The target is a thioesterase from Niveibacterium, possibly a single domain of it: MSQAFSGEAAWLLDQVESALGALRAAVAPDCLRLGDAQIQIERSLPRGGDVEHHWTISESGRAGLRVAAYLAERNDPRPAVRISLTYVISDPLSGKPSLLDAERLARLNSLRA

The starting antibody Fv, numbered sequentially along each chain (H: marks heavy-chain residues and L: light-chain residues, while target residues have no prefix): VH: QVQLVQSGAELKKPGSSVKVSCKASGYTFTDHYMNWVKQAPGQGLEWIGRIDPDDGETHYNQDFKDKATLTVDKSTNTAYMELSSLRSEDTAVYYCARETYFGIEDWGQGTLVTVSS VL: DIQMTQSPSTLSASVGDRVTITCKASENVYNQLSWYQQKPGKAPKLLIYGADNLQTGVPSRFSGSGSGTDFTLTISSLQPDDFATYYCGQGLGDTWTFGQGTKVEVK

Backbone model:
Amino acid sequence: MSQAFSGEAAWLLDQVESALGALRAAVAPDCLRLGDAQIQIERSLPRGGDVEHHWTISESGRAGLRVAAYLAERNDPRPAVRISLTYVISDPLSGKPSLLDAERLARLNSLRA
Amino acid sequence: QVQLVQSGAELKKPGSSVKVSCKASGYTFTDHYMNWVKQAPGQGLEWIGRIDPDDGETHYNQDFKDKATLTVDKSTNTAYMELSSLRSEDTAVYYCARETYFGIEDWGQGTLVTVSS
Amino acid sequence: DIQMTQSPSTLSASVGDRVTITCKASENVYNQLSWYQQKPGKAPKLLIYGADNLQTGVPSRFSGSGSGTDFTLTISSLQPDDFATYYCGQGLGDTWTFGQGTKVEVK
Repeated sequence: MSQAFSGEAAWLLDQVESALGALRAAVAPDCLRLGDAQIQIERSLPRGGDVEHHWTISESGRAGLRVAAYLAERNDPRPAVRISLTYVISDPLSGKPSLLDAERLARLNSLRA
Repeated sequence: QVQLVQSGAELKKPGSSVKVSCKASGYTFTDHYMNWVKQAPGQGLEWIGRIDPDDGETHYNQDFKDKATLTVDKSTNTAYMELSSLRSEDTAVYYCARETYFGIEDWGQGTLVTVSS
Repeated sequence: DIQMTQSPSTLSASVGDRVTITCKASENVYNQLSWYQQKPGKAPKLLIYGADNLQTGVPSRFSGSGSGTDFTLTISSLQPDDFATYYCGQGLGDTWTFGQGTKVEVK
């Protein structure tokens, strides 16, 4: 018998990335391509427990976005894990970085704190 | 670790042309736009244009569209700017500058082009 | 076609002073604003991107603020190394434009 774990870091990234639907909608029809991730673990989060996701767009550029996020247990609002993600906005047809136009920048701006 | 190394100073006569090079290292050359910026003596920064090293697509400041030609050589990771029909007002330091996904970050050391008779 | 206007053009200051430089865009550039420092004979150096994000290796006495059309670069306590010319720049769309520069010089 073998249990394949993707590791704690991969699981934590999946928790944050699964919560980014509004961000993906804001950049549509382009895609988000993960370029960098930094994870700081203050304490463990239970697998299978309720985990709250909190994120904001911390930086936006012409084709880059950074997301600042933290994860917490439902009944303990103190950040347990802090995550910083850097995305490149990519044209799904060419695969190249896609410059955000004014309309999509306006949509992204509405998602900021 | 990112480096942009430009060719040396040039002394030119009016009417001639010059080609300034900018050799890039420390990153994937084709992933980032290369910009060119003029700074005349005692003056500010003036954007000339940019080139996408992946496919050669260019965008120019209207004031430079008949003056500057931007090219790249992907095999040597080198960007070029050619200035044609040189005049005394073309005397300046010219910079190449790498654009990341968040804006212009890395600059070459500059190339002084002097145009005098 | 976005014009960037800096003020003041020249600023005389002493070590320890709080220095404030402003940059005004002719159109909404959201947070797409960078600040550069240039010393004589040297290439410009990125200080701030995205209006308020400090570039790696830049001292924490530098900060940026603003959005839309009005932006500010602040040096909380001027140091001898900070006498230089400062430029704002933006690249929204297909072009880049820079402010005319602000020279910070010894009082």

All structures and binding outcomes here come from computation, and none from experiment.

## Candidate 1

What happens on mutating L:asparagine 53 to isoleucine, L:glycine 91 to glutamine and L:threonine 95 to serine?

Result: The combination is predicted to be beneficial. The starting design has no reliable docked position, but this candidate settles on the target. L:Ile53 rests against Glu59, L:Gln91 lies against Arg62, and L:Ser95 grazes that arginine. Their separate contributions are unknown. This becomes the template, the design that receives further mutations.

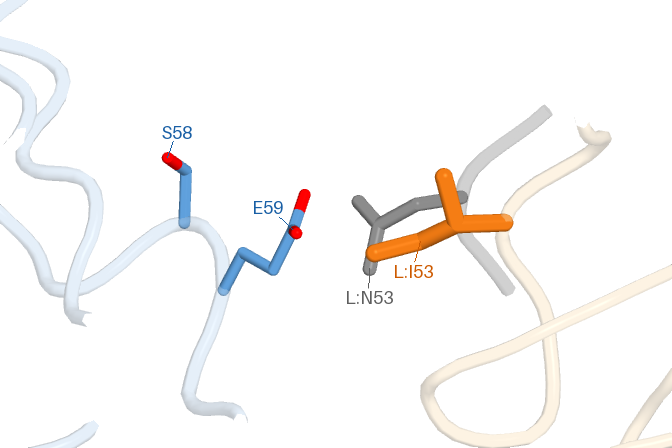
L:asparagine 53 to isoleucine near Ser58 and Glu59, with the old side chain gray, the new one orange and target residues blue. The close-ups each come from a single predicted structure, whose polar contacts are dashed; the discussion ignores those that don't recur across predictions.

## Candidate 2

How does the template respond to L:leucine 33 to phenylalanine and L:glutamine 91 to tryptophan?

Result: A stronger binder is expected. L:Trp91, in CDR-L3, keeps the packing against Arg62 and adds a backbone hydrogen bond to it, while L:33 makes no lasting target contact in either form. Elsewhere, L:Gln32 gains a hydrogen bond to the Gly61 backbone and L:Tyr30 leaves Asn109. A closer hold on the Gly61–Arg62 loop may explain the gain. Both mutations carry forward.

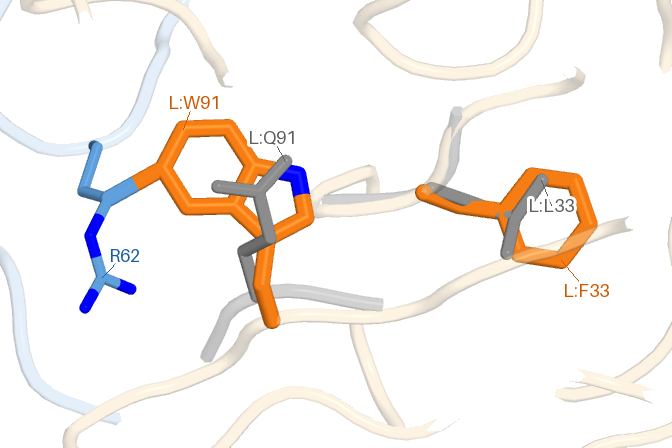
L:glutamine 91 to tryptophan and L:leucine 33 to phenylalanine, shown with Arg62.

## Candidate 3

What is the effect of H:glutamate 99 to tyrosine in CDR-H3?

Result: The mutation is predicted to be strongly deleterious. H:Glu99 packs against Arg62 and forms a salt bridge with it, whereas the tyrosine variant has no dependable binding position. A bulky, neutral ring cannot balance the arginine's charge, which probably matters here. The template stays.

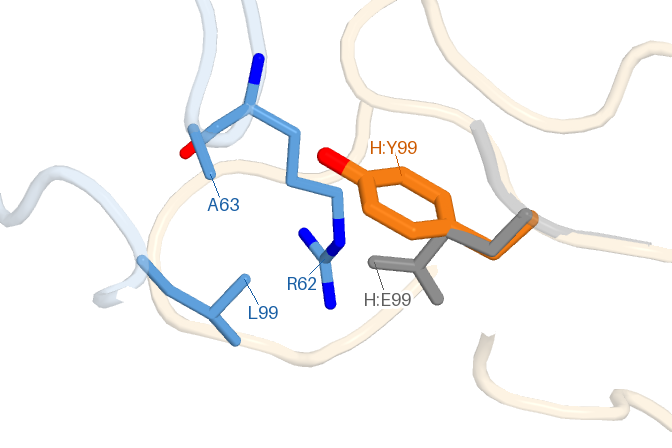
H:glutamate 99 to tyrosine, overlaid on the template's pose beside Arg62, Ala63 and Leu99.

## Candidate 4

What follows from pairing H:aspartate 55 to threonine with L:leucine 92 to tyrosine?

Result: This candidate is expected to be a much weaker binder. Threonine cannot form the salt bridge that H:Asp55 makes with Lys96, and tyrosine adds bulk where L:Leu92 only brushes Leu100, Ala102 and Leu105. Docking becomes uncertain, and either mutation could be responsible. Neither is kept.

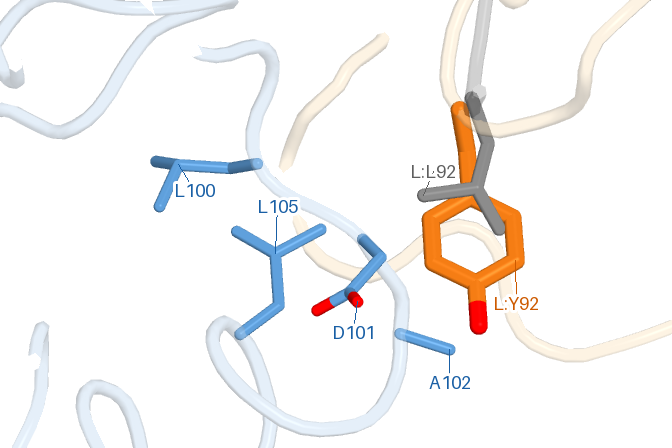
L:leucine 92 to tyrosine, overlaid on the template's pose beside Leu100, Asp101, Ala102 and Leu105.

## Candidate 5

How do H:aspartate 55 to glutamine and H:tyrosine 101 to glutamine fare together?

Result: They are predicted to be highly deleterious, leaving no trustworthy complex. The charge facing Lys96 is again removed. So is the ring of H:Tyr101, a CDR-H3 residue that packs against Ala63, Val88 and Pro97 while its backbone hydrogen-bonds to the backbone of Arg62, Ala63 and Gly64. The two losses cannot be separated, and the template stands.

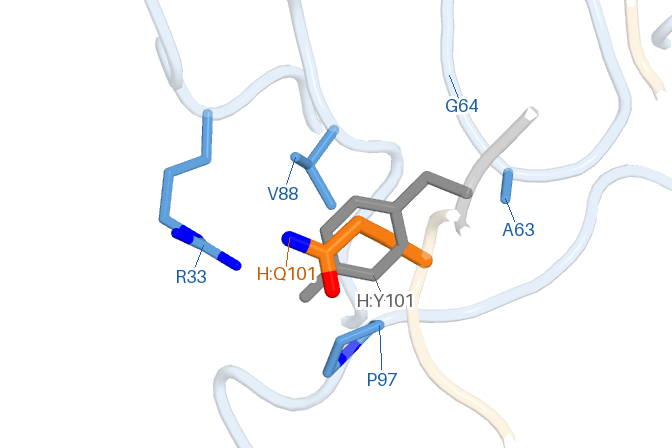
H:tyrosine 101 to glutamine, with Arg33, Ala63, Gly64, Val88 and Pro97.

## Candidate 6

What does H:tyrosine 101 to leucine do by itself?

Result: A far weaker binder is expected, with no settled placement on the target. Leucine is hydrophobic and has the same backbone groups, so those properties alone seem insufficient. A broad ring against Ala63, Val88 and Pro97 may help position the backbone for hydrogen bonding. Tyrosine is retained.

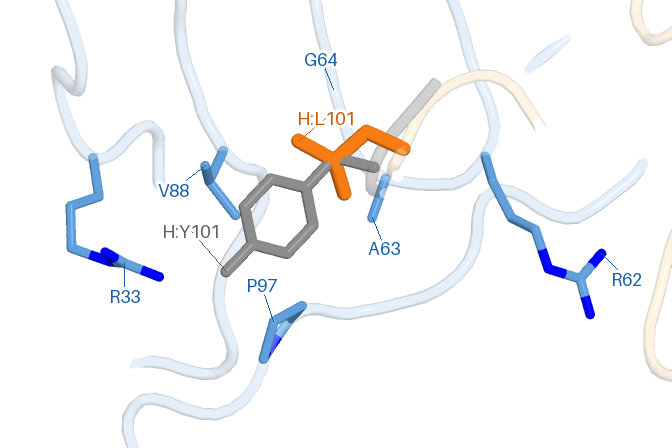
H:tyrosine 101 to leucine, overlaid on the template's pose among Arg33, Arg62, Ala63, Gly64, Val88 and Pro97.

## Candidate 7

What comes of H:aspartate 54 to glutamate in CDR-H2?

Result: The mutation is predicted to be neutral. It preserves the charge, and neither side chain consistently reaches the target. H:Tyr33 loses its contact with Leu99 at no evident cost. The template is unchanged.

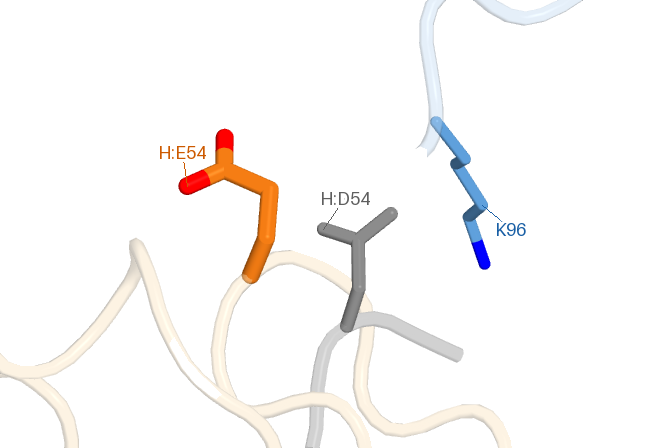
H:aspartate 54 to glutamate, shown with Lys96.

## Candidate 8

What happens with H:glutamate 99 to lysine, H:tyrosine 101 to glutamate, L:tyrosine 49 to histidine and L:isoleucine 53 to arginine?

Result: The set is predicted to be severely deleterious. Lysine reverses the charge that pairs with Arg62, and glutamate replaces the ring on the nonpolar patch around Val88. Both L:Ile53 and the framework residue L:Tyr49 pack against Glu59 in the template, and the tyrosine also hydrogen-bonds to it. The candidate cannot be placed reliably, so blame is hard to assign, and all four are dropped.

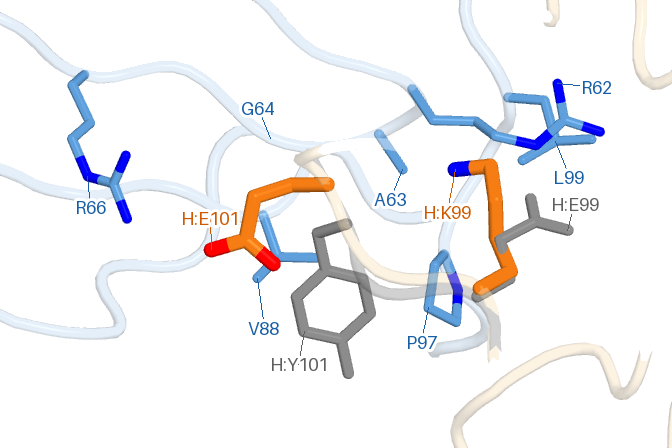
H:tyrosine 101 to glutamate and H:glutamate 99 to lysine, overlaid on the template's pose near Arg62, Ala63, Gly64, Arg66, Val88, Pro97 and Leu99.

## Candidate 9

How does H:tyrosine 33 to tryptophan in CDR-H1 affect the design?

Result: This is expected to be a stronger binder. Tyrosine packs against Leu99, while the larger indole also reaches Pro97, plausibly covering more nonpolar surface. The light chain adjusts too: L:Asp94 meets Leu99, L:Trp96 meets Arg62, and L:Gln32 hydrogen-bonds to the Ser60 backbone, although L:Asn31 loses its bond to Ser60. This is the new template.

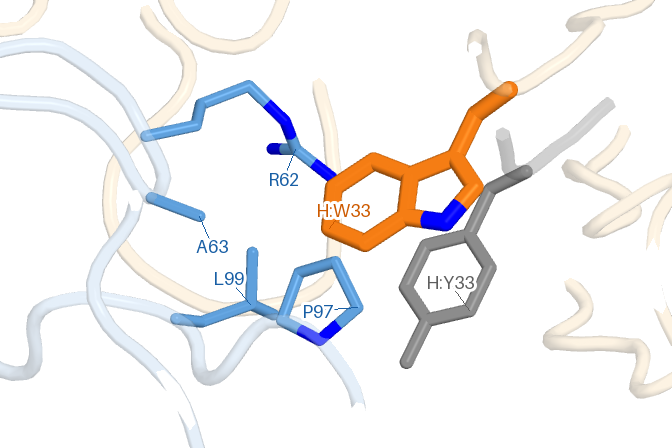
H:tyrosine 33 to tryptophan, with Arg62, Ala63, Pro97 and Leu99.

## Candidate 10

What do L:asparagine 31 to aspartate and L:glycine 93 to alanine do?

Result: Together they are predicted to be neutral. L:Asn31 only skims Ser60 and Arg112, whereas aspartate hydrogen-bonds to the serine and forms a salt bridge with the arginine. L:Ala93 keeps glycine's backbone bond to Arg62. The added contacts bring no clear gain, perhaps because pairing charges costs them favorable interactions with water. Neither mutation is adopted.

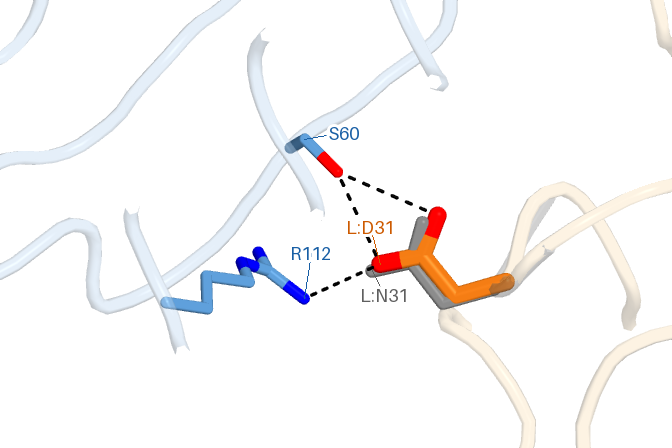
L:asparagine 31 to aspartate, with Ser60 and Arg112.

## Candidate 11

What is the outcome of H:histidine 32 to glutamine, H:isoleucine 104 to serine, L:tyrosine 30 to phenylalanine and L:tryptophan 91 to glutamine?

Result: A much stronger binder is expected. Neither heavy-chain position holds a steady target contact, before or after. L:Phe30 keeps the packing on helical Ala102, Leu105 and Ala106, giving up tyrosine's hydrogen bond to the Ala102 backbone. L:Gln91 loses tryptophan's contact with Gly61 but retains the packing and backbone bond at Arg62, so that bond does not require tryptophan.

L:Asn31 regains its bond to Ser60, while packing is lost between H:Trp33 and Pro97, H:Glu99 and Arg62, and H:Phe102 and Gly61. These contacts do not explain so large a gain. All four mutations enter the template.

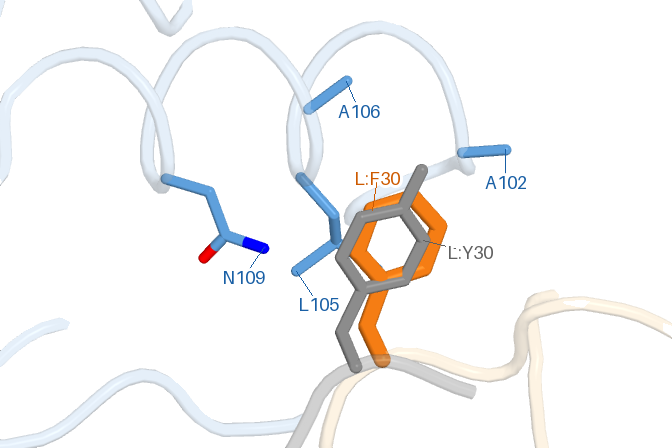
L:tyrosine 30 to phenylalanine, with Ala102, Leu105, Ala106 and Asn109.

## Candidate 12

How does the design fare with H:phenylalanine 102 to serine, H:glycine 103 to tryptophan, L:asparagine 31 to leucine and L:glutamine 91 to glutamate?

Result: The group is predicted to be strongly deleterious. H:Phe102 lies across the strand residues Glu59, Gly64, Leu65, Arg66 and Thr86, but serine merely grazes Gly61, Arg62 and Gly64. H:Trp103, like the glycine it replaces, makes only glancing contact. L:Leu31 loses the hydrogen bonds to Ser60, L:Glu91 loses the backbone bond to Arg62, and L:Ile53 leaves Glu59. New contacts from H:Trp33 and H:Glu99 to Arg62, and from L:Gln32 to Ser60, apparently cannot compensate. The template is retained.

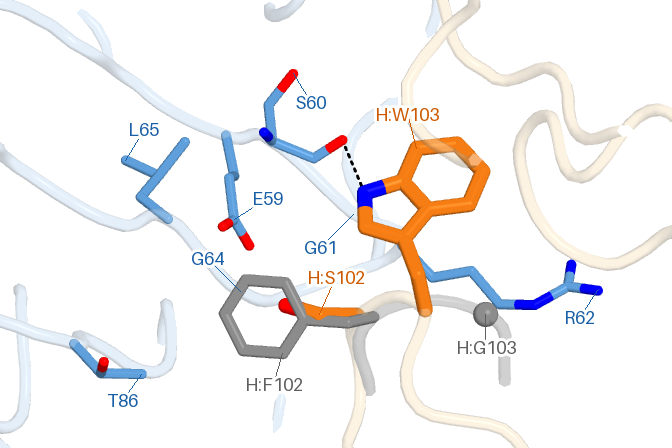
H:phenylalanine 102 to serine and H:glycine 103 to tryptophan, with Glu59, Ser60, Gly61, Arg62, Gly64, Leu65 and Thr86.

## Candidate 13

What does L:leucine 92 to lysine do in CDR-L3?

Result: The mutation is predicted to be deleterious. Leucine packs against Ala102, whereas lysine rests on Leu105. A flexible, charged side chain probably suits this nonpolar helix face less well. Leucine stays.

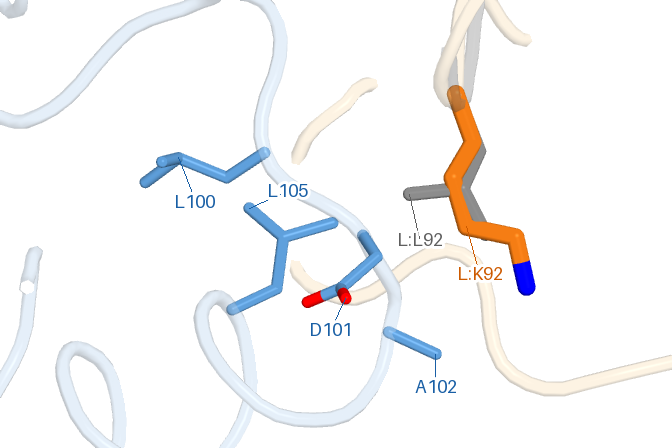
L:leucine 92 to lysine, with Leu100, Asp101, Ala102 and Leu105.

## Candidate 14

What follows from H:tryptophan 33 to aspartate with L:phenylalanine 30 to tyrosine?

Result: A weaker binder is expected. The short, charged aspartate loses tryptophan's contact with Leu99. L:Tyr30 packs against the same helix residues as phenylalanine, although L:Asn31 loses a hydrogen bond to Ser60. Uncovering Leu99 is a plausible cause, but the tyrosine may contribute. Both mutations are discarded.

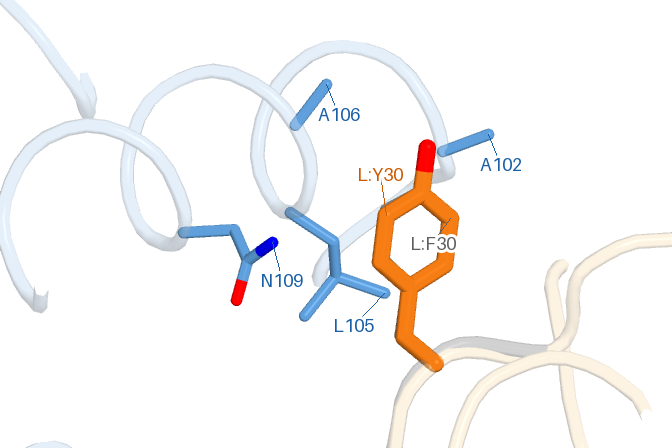
L:phenylalanine 30 to tyrosine, with Ala102, Leu105, Ala106 and Asn109.

## Candidate 15

What happens with H:tyrosine 101 to tryptophan, H:glycine 103 to leucine and L:leucine 92 to phenylalanine?

Result: The combination is predicted to be highly deleterious. H:Trp101 preserves tyrosine's backbone bonds and packing. H:Leu103 presses against Gly61 and Arg62, where glycine only brushes the arginine. L:Phe92 extends its contact from Ala102 to Asp101 and Leu105, and H:Glu99 packs against Arg62 again. The contacts do not account for the decline, though the added bulk may strain the fit. The template is unchanged.

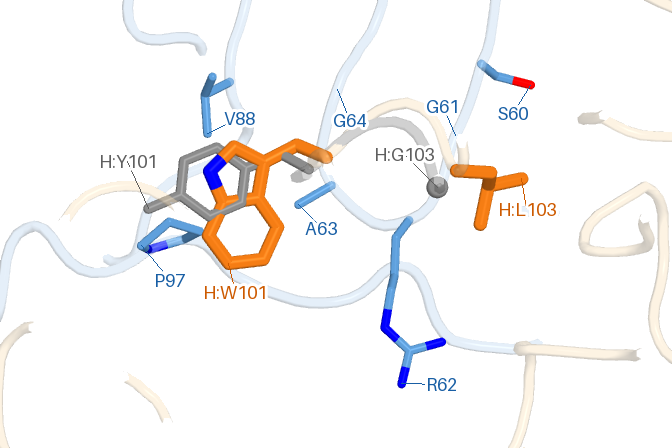
H:tyrosine 101 to tryptophan and H:glycine 103 to leucine, with Ser60, Gly61, Arg62, Ala63, Gly64, Val88 and Pro97.

## What the predictions favor

Candidate 11 is the best overall, with a confidently modelled interface and much stronger predicted binding than the starting design: VH: QVQLVQSGAELKKPGSSVKVSCKASGYTFTDQWMNWVKQAPGQGLEWIGRIDPDDGETHYNQDFKDKATLTVDKSTNTAYMELSSLRSEDTAVYYCARETYFGSEDWGQGTLVTVSS VL: DIQMTQSPSTLSASVGDRVTITCKASENVFNQFSWYQQKPGKAPKLLIYGADILQTGVPSRFSGSGSGTDFTLTISSLQPDDFATYYCGQQLGDSWTFGQGTKVEVK

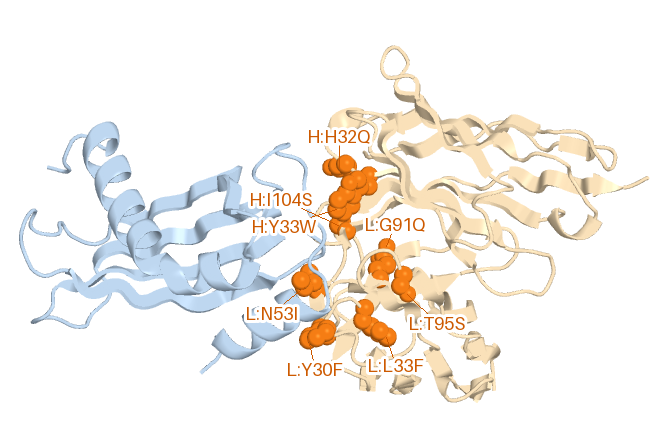
The whole final complex, with the target pale blue, the binder pale orange and side chains that differ from the start as orange spheres.

The predictions favor a binder built around the target's Arg62 loop. H:Glu99 supplies a negative charge for that arginine, with the positive H:Arg50 also close by, while L:Gln91 and L:Gly93 hold it through backbone hydrogen bonds. L:Asn31 and L:Gln32 provide polar partners for Ser60 and Gly61. At Lys96, the favored design offers acidic side chains from H:Asp52, H:Asp55 and H:Glu57.

Aromatic rings cover the surrounding surfaces: H:Tyr101 on Ala63, Val88 and Pro97, H:Phe102 across the strands, H:Trp33 on Leu99 and L:Phe30 on the helix. Medium-sized nonpolar side chains complete the interface, with L:Leu92 on Ala102 and L:Ile53 against Glu59.

Single mutations argue against replacing the acid at H:99 with tyrosine, the ring at H:101 with leucine, or L:Leu92 with lysine. Combined mutations suggest, less certainly, avoiding neutral residues at H:55, small polar ones at H:33 and H:102, and added bulk at H:103 and L:92. Extra contacts alone do not reliably improve predicted binding to this target.